The starting design is a 94-residue minibinder that lies against its target, an HTH arsR-type domain-containing protein from Maritalea.

Target: MLSREQIEDAASLAHAFSSTTRMQILLELLQGERCVEELSKLTEYNAANCSQHLQLLRRLKIVRAFRRGHSNFYCLEHTEHVRSVLCALSQQSEV

Starting binder: SSESERMEEAFKKIAEKDDDDDLLVFAIMMLALAGAAEEGDDEAVKIIKNALENYLKEHGYSSKEAKELADAFVQYGKENDKKDLLELIKAIRN

Here is the predicted structure of the unmutated complex.
């Protein structure tokens, strides 16, 4: 059974997955580290929109930023349940 | 409401299978579905609803039952806020 703390954490994490834009960003980050420009190309949302969503995801502690060369890159935090949700959301009928 | 009763039943069935990781993932998706419905993000609702249907089928629901439950979850999210769903989930914990 889930603890009270787990349920409250679930409510916080669920906000990340309530937006199509954030889902698409997170699914790309599941495949690897990305900068904002890459995410903008891969998701077809403009860089400002991607950046706003990435800031929200950082506040939720679902992604983190780090520098690589002269650019900021983003990656998923090491949370097993976020990855499990993303895997479930990525399942689709291709036929 | 009948939607809240159906949600409570689904959580209890998943809880009976004693799979805490699956239960947590299910709770996250349920809350996300309600949030997406509240915000009017129809594409997010569609994606999460499909994932929930598959999850329910993996936990012993028929395709028909899974679809009916997922539809009820969407309707609940449109009629209620995330706080109401959270309180229901907390009540099921015991």
């Amino acid at each position: 059974m889930l603890s009270r703390e787990q349920i409250e954490d679930a409510a916080s994490l669920a906000h990340a997955f309530s937006s199509t834009t954030r889902m698409q960003i997170l699914l790309e980050l599941l495949q690897g580290e990305r900068c904002v420009e890459e995410l903008s190309k891969l998701t077809e949302y403009n860089a400002a929109n991607c950046s706003q969503h990435l800031q929200l995801l950082r506040r939720l502690k679902i992604v983190r930023a780090f520098r690589r060369g002269h650019s900021n890159f983003y990656c998923l935090e090491h949370t097993e349940h976020v990855r499990s949700v993303l895997c479930a959301l990525s399942q689709q009928s291709e036929v | 409401s009948s939607e809240s009763e159906r949600m409570e039943e689904a959580f209890k069935k998943i809880a009976e299978k004693d799979d805490d990781d699956d239960l947590l993932v299910f709770a996250i998706m349920m809350l996300a579905l309600a949030g997406a419905a509240e915000e009017g993000d129809d594409e997010a609702v569609k994606i999460i609803k499909n994932a929930l249907e598959n999850y329910l089928k993996e936990h012993g629901y028929s395709s028909k039952e899974a679809k009916e439950l997922a539809d009820a979850f969407v309707q609940y999210g449109k009629e209620n806020d995330k706080k109401d769903l959270l309180e229901l989930i907390k009540a099921i914990r015991n």

Binder helix 2 runs along the target from Met1 to Ser18, and Asp41, in the following binder loop, hydrogen-bonds to target Thr20. Helix 3 covers target Met23 and Leu89, while helix 5 meets target Ile7, Glu8 and Ala11. All structures and binding changes here are computed, not measured. Mutations are always in the binder, and each mutant is compared with the parent, the best design so far.

Is the Ala27→Val/Leu31→Phe mutant worse at binding than the parent?

Result: No, it is predicted to be about equivalent, so the parent stays. Phe31 trades target Ala10 for Ile7 while keeping Ala11, and Val27 only grazes the target. Contacts seem to shift rather than grow.

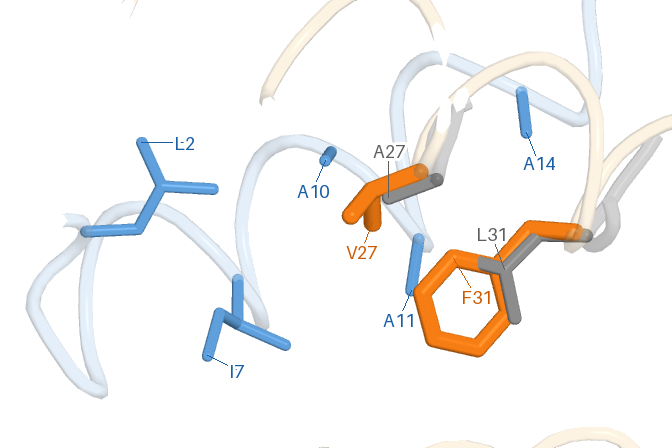
Ala27→Val/Leu31→Phe near target Ile7, Ala10 and Ala11, with old side chains gray, new ones orange and target residues blue. The close-ups each come from a single predicted structure, whose polar contacts are dashed; some don't hold up in repeat predictions, and the text doesn't count them.

Can Ala32→Gly/Ile47→Val out-bind the parent?

Result: No, it falls far short in the prediction. Ala32 rests against target Ala14 and Phe17, its backbone hydrogen-bonding to Ser18; glycine loses that fit and may also loosen the helix. Val47 still reaches target Met23 and Leu89, making position 32 the likelier cause.

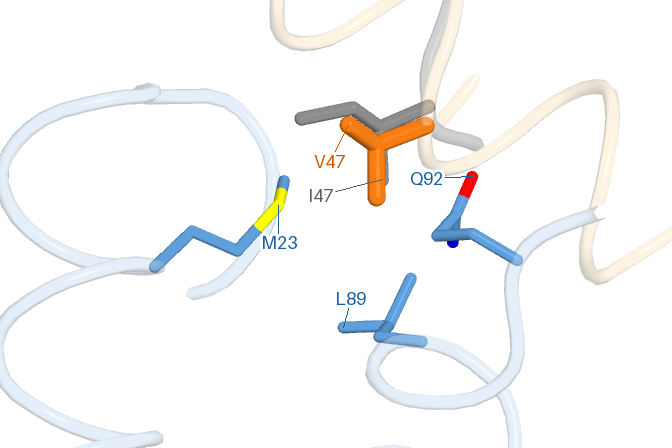
Ile47→Val beside target Met23 and Leu89.

Does binding rise after Glu39→Lys/Asp41→Gly?

Result: No, predicted binding falls sharply. Glu39 only brushes the target, but Asp41 hydrogen-bonds to target Thr20, including its backbone. Glycine makes no lasting contact, and nearby binder contacts with target Ser18 and Ser19 also vanish, suggesting that the aspartate anchors this region.

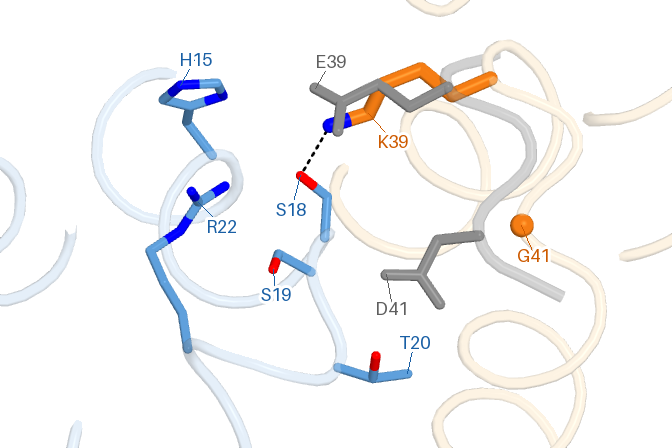
Glu39→Lys/Asp41→Gly near target Ser18, Thr20 and Arg22.

Which binds more tightly, Leu24→Phe/Val25→Leu or the parent?

Result: The mutant is predicted to, and it becomes the parent. Phe24 keeps target Leu2, Gln6 and His81 and adds Asp9, Ala10 and Leu13. Leu25 settles against target Val85 and Ala88, where valine made only glancing contact. The wider packing apparently outweighs a lost hydrogen bond from binder Asp21 to target His81.

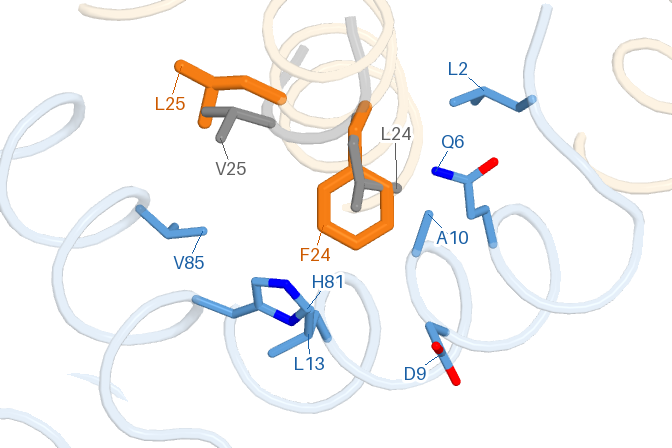
Leu24→Phe/Val25→Leu among target Gln6, Leu13, His81 and Val85.

Tighter or looser binding after Phe24→Thr/Ile48→Tyr?

Result: Much looser, as modelled. Threonine gives up the ring's broad patch and merely skims target Leu2. Tyr48 gains a hydrogen bond to the backbone of target Phe17, but binder Ala44 loses target Ser19 and Thr20, so the bulky tyrosine may share the blame.

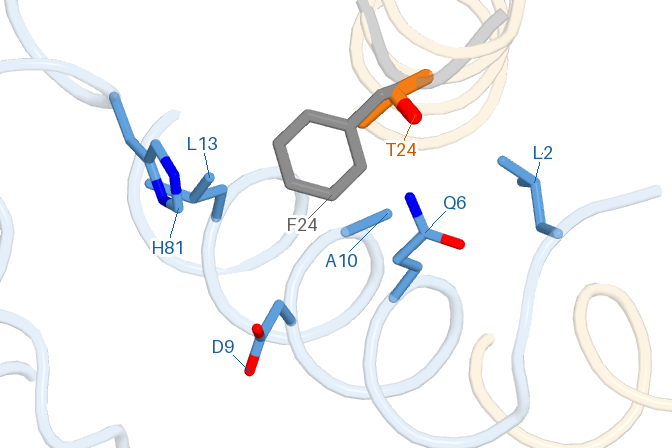
Phe24→Thr facing target Leu2, Ala10, Leu13 and His81.

Should Asp18→Ser/Glu39→Tyr be avoided?

Result: Not necessarily; it is predicted to be neutral and is not kept. Position 18 has no steady contact either way. Tyr39 forfeits the salt bridge that Glu39 makes with target Arg22 in this parent, so that bridge appears dispensable.

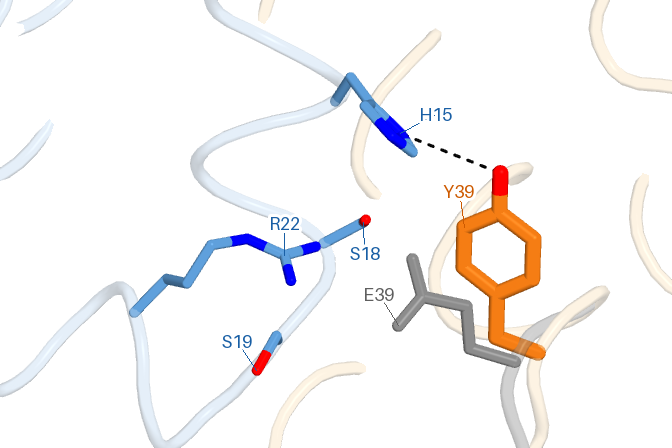
Glu39→Tyr near target His15, Ser18 and Arg22.

Is Leu31→Gly/Glu39→Asp a worse binder than the parent?

Result: No, the two are computed to be about equal, and the parent stays. Asp39 misses target Arg22, and Gly31 loses leucine's packing against target Ala11 and Ala14. The contacts do not explain why this costs so little.

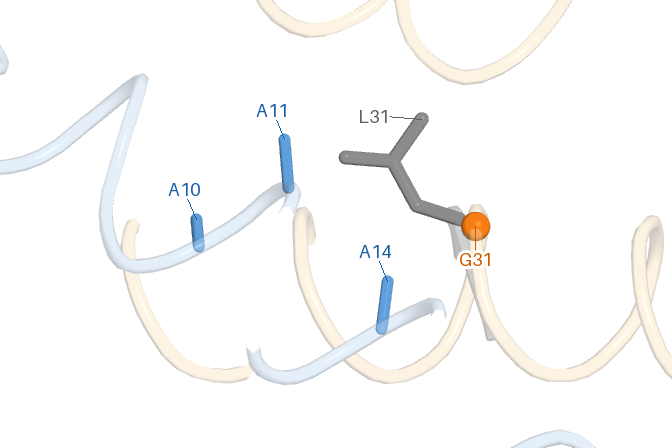
Leu31→Gly opposite target Ala10, Ala11 and Ala14.

Can Ile28→Gln/Ala32→Val bind better than the parent?

Result: No, it is predicted to be far worse, and its placement on the target is too uncertain to read contacts from. In the parent, Ile28 sits against target Ala10, Leu13, Ala14 and Val85. Polar glutamine may suit that greasy patch poorly, and valine may crowd the space that Ala32 fills.

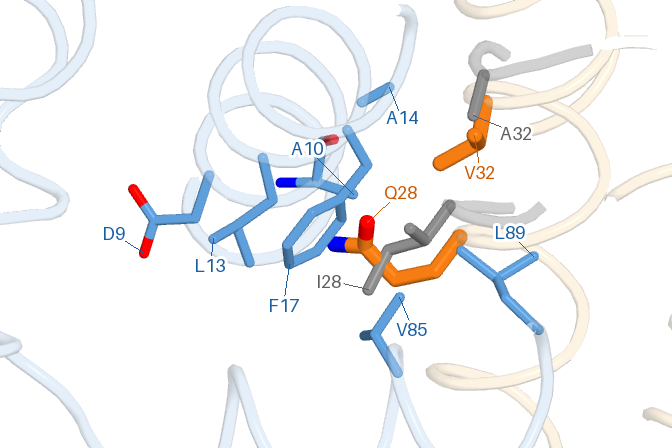
Ile28→Gln/Ala32→Val with target Leu13, Ala14, Phe17 and Val85.

Does Ile28→Val/Arg93→Ser raise binding?

Result: Yes, predicted binding rises, and this mutant becomes the parent. Val28 keeps isoleucine's partners, and binder Leu31 regains target Ala10. Ser93 largely gives up arginine's contacts with target Met1 and Ile7. A smaller residue at 28 may let the helix seat better, but neither mutation is tested alone.

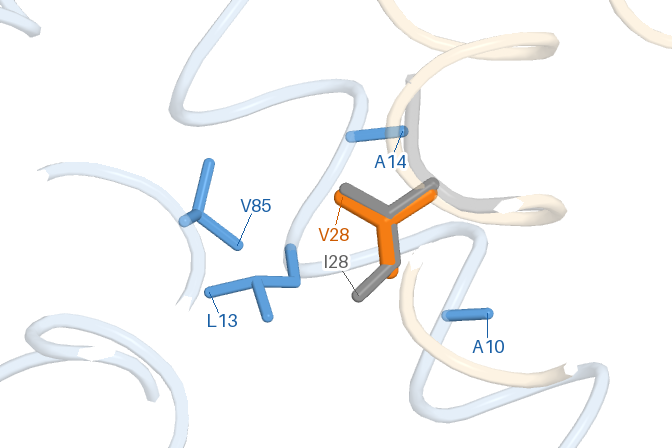
Ile28→Val against target Ala10, Leu13, Ala14 and Val85.

Between Phe11→Leu/Ala32→Thr and the parent, which binds more tightly?

Result: The parent is expected to. Position 11 goes from faint contact to none. Thr32 reaches target Phe17 but loses the backbone hydrogen bond to Ser18, and binder Val28 slips off target Ala14 and Val85. Together with the glycine and valine mutants, this suggests a space sized for alanine.

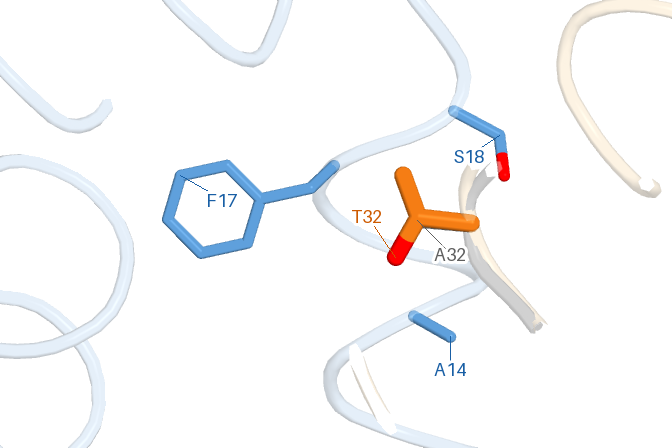
Ala32→Thr beside target Ala14, Phe17 and Ser18.

Is binding tighter or looser with Ile48→Met/Asn54→His?

Result: Neither, really, in the prediction, so the parent stays. Met48 keeps target Leu89 but loses Met23. His54 swaps a hydrogen bond to target Ser93 for bonds to Gln91 and the Gln92 backbone. The gains and losses may cancel.

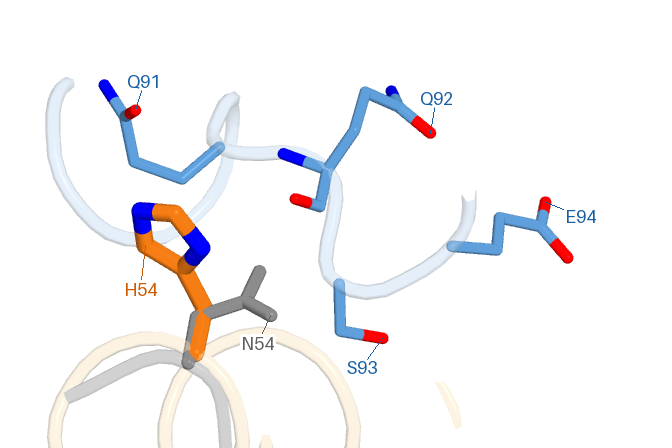
Asn54→His near target Gln91, Gln92 and Ser93.

Is Leu23→Arg/Lys90→Leu one to avoid?

Result: Yes, predicted binding drops. Arg23 keeps target Leu2 but loses Met1. Leu90 touches target Arg4 and Ile7 but cannot form lysine's salt bridge with Glu8. Either loss could be responsible.

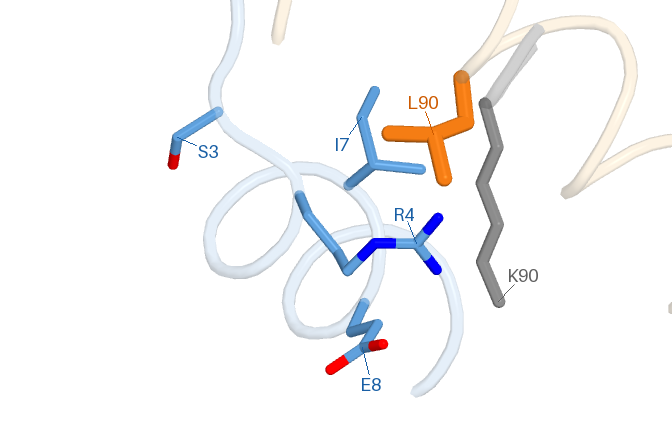
Lys90→Leu near target Arg4, Ile7 and Glu8.

Does Ala36→Asn/Asp41→Lys bind worse than the parent?

Result: Yes, it is predicted to be far worse. Asn36 and Lys41 find hydrogen bonds to the backbone of target Phe17 and Ser18, respectively, but the bonds from position 41 to target Thr20 are gone, as is the Ala32 bond to target Ser18. Thr20 lies near the start of a helix, where exposed backbone NH groups generally favor aspartate over lysine.

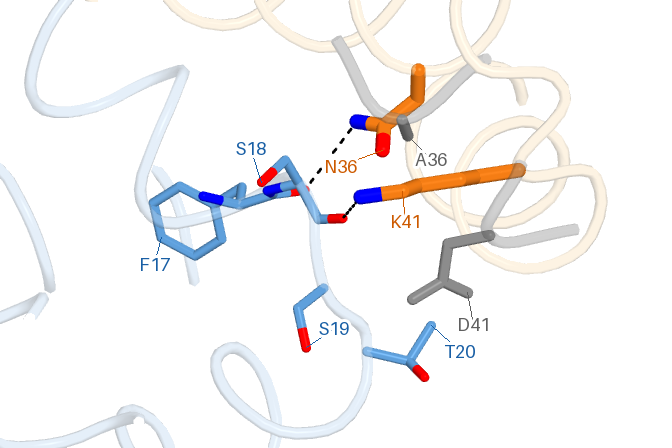
Ala36→Asn/Asp41→Lys along target Phe17, Ser18, Ser19 and Thr20.

Can Lys82→Arg/Leu86→Val out-bind the parent?

Result: Yes, it is predicted to, and it takes over as parent. Lys82 only brushes target His15 and Ser18, whereas Arg82 lies against the histidine and hydrogen-bonds to the serine. Val86 keeps leucine's contact with target Ala11. Arginine's broad, hydrogen-bonding tip is the more visible gain, though valine may contribute.

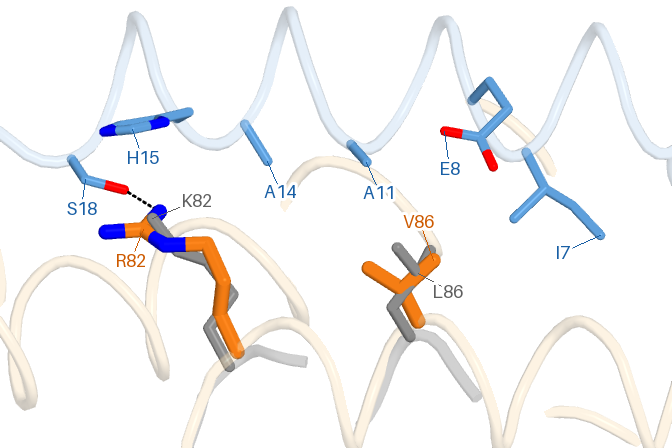
Lys82→Arg/Leu86→Val near target Ala11, His15 and Ser18.

Does binding go up after Leu23→Gln/Asp41→Gly?

Result: No, computed binding falls. Gln23 loses target Met1, as arginine did. Gly41 again abandons target Ser19 and Thr20, and binder Arg82 loses its bond to target Ser18, consistent with an anchoring role for Asp41.

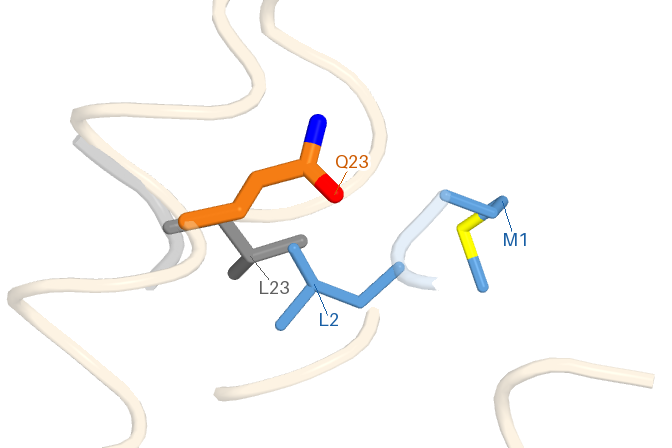
Leu23→Gln beside target Met1 and Leu2.

Which is the tighter binder, Leu31→Lys/Lys90→Arg or the parent?

Result: The parent, by a wide predicted margin. Lys31 trades target Ala10 for Ala14 and brings a charge against a nonpolar surface. Arg90 stays positive yet loses the salt bridge to target Glu8. Since mutants carrying phenylalanine or glycine at 31 are tolerated, any harm there probably comes from charge rather than size.

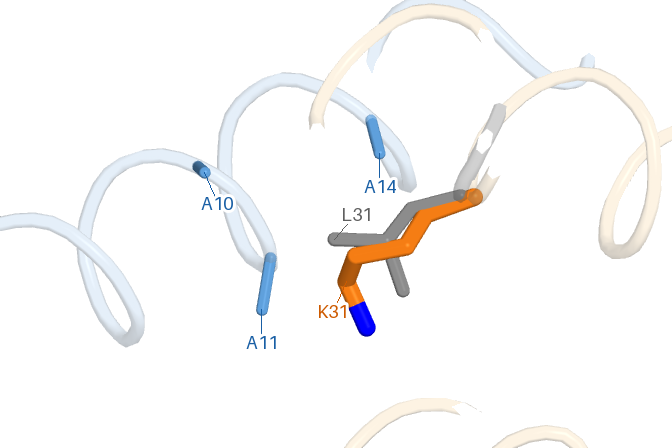
Leu31→Lys opposite target Ala10, Ala11 and Ala14.

The best design overall carries Leu24→Phe/Val25→Leu/Ile28→Val/Lys82→Arg/Leu86→Val/Arg93→Ser. It is predicted to bind far better than the starting design, with a confidently modelled interface.

Final binder: SSESERMEEAFKKIAEKDDDDDLFLFAVMMLALAGAAEEGDDEAVKIIKNALENYLKEHGYSSKEAKELADAFVQYGKENDRKDLVELIKAISN

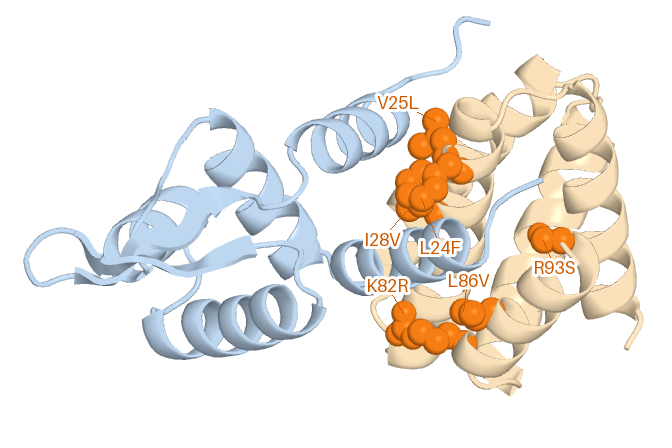
The final complex, with the target pale blue, the binder pale orange and side chains that differ from the start shown as orange spheres.

What does this target want from a binder? With the caution that every mutation is tested in a pair, the predictions favor a nonpolar face on helix 2. That means an aromatic ring at 24 spanning target Gln6, Ala10, Leu13 and His81, leucine at 25 against target Val85 and Ala88, a compact hydrophobic residue at 28, and alanine at 32. Binder Ile47 and Ile48 extend this packing over target Met23 and Leu89.

Around that core, the predictions favor aspartate at 41 for target Thr20, arginine at 82 for target His15 and Ser18, and lysine at 90 for target Glu8. Positions 18, 27, 39 and 54 look more forgiving. The changes they disfavor are replacing Asp41, shrinking or enlarging Ala32, and putting polar or charged side chains at 23, 24, 28 or 31.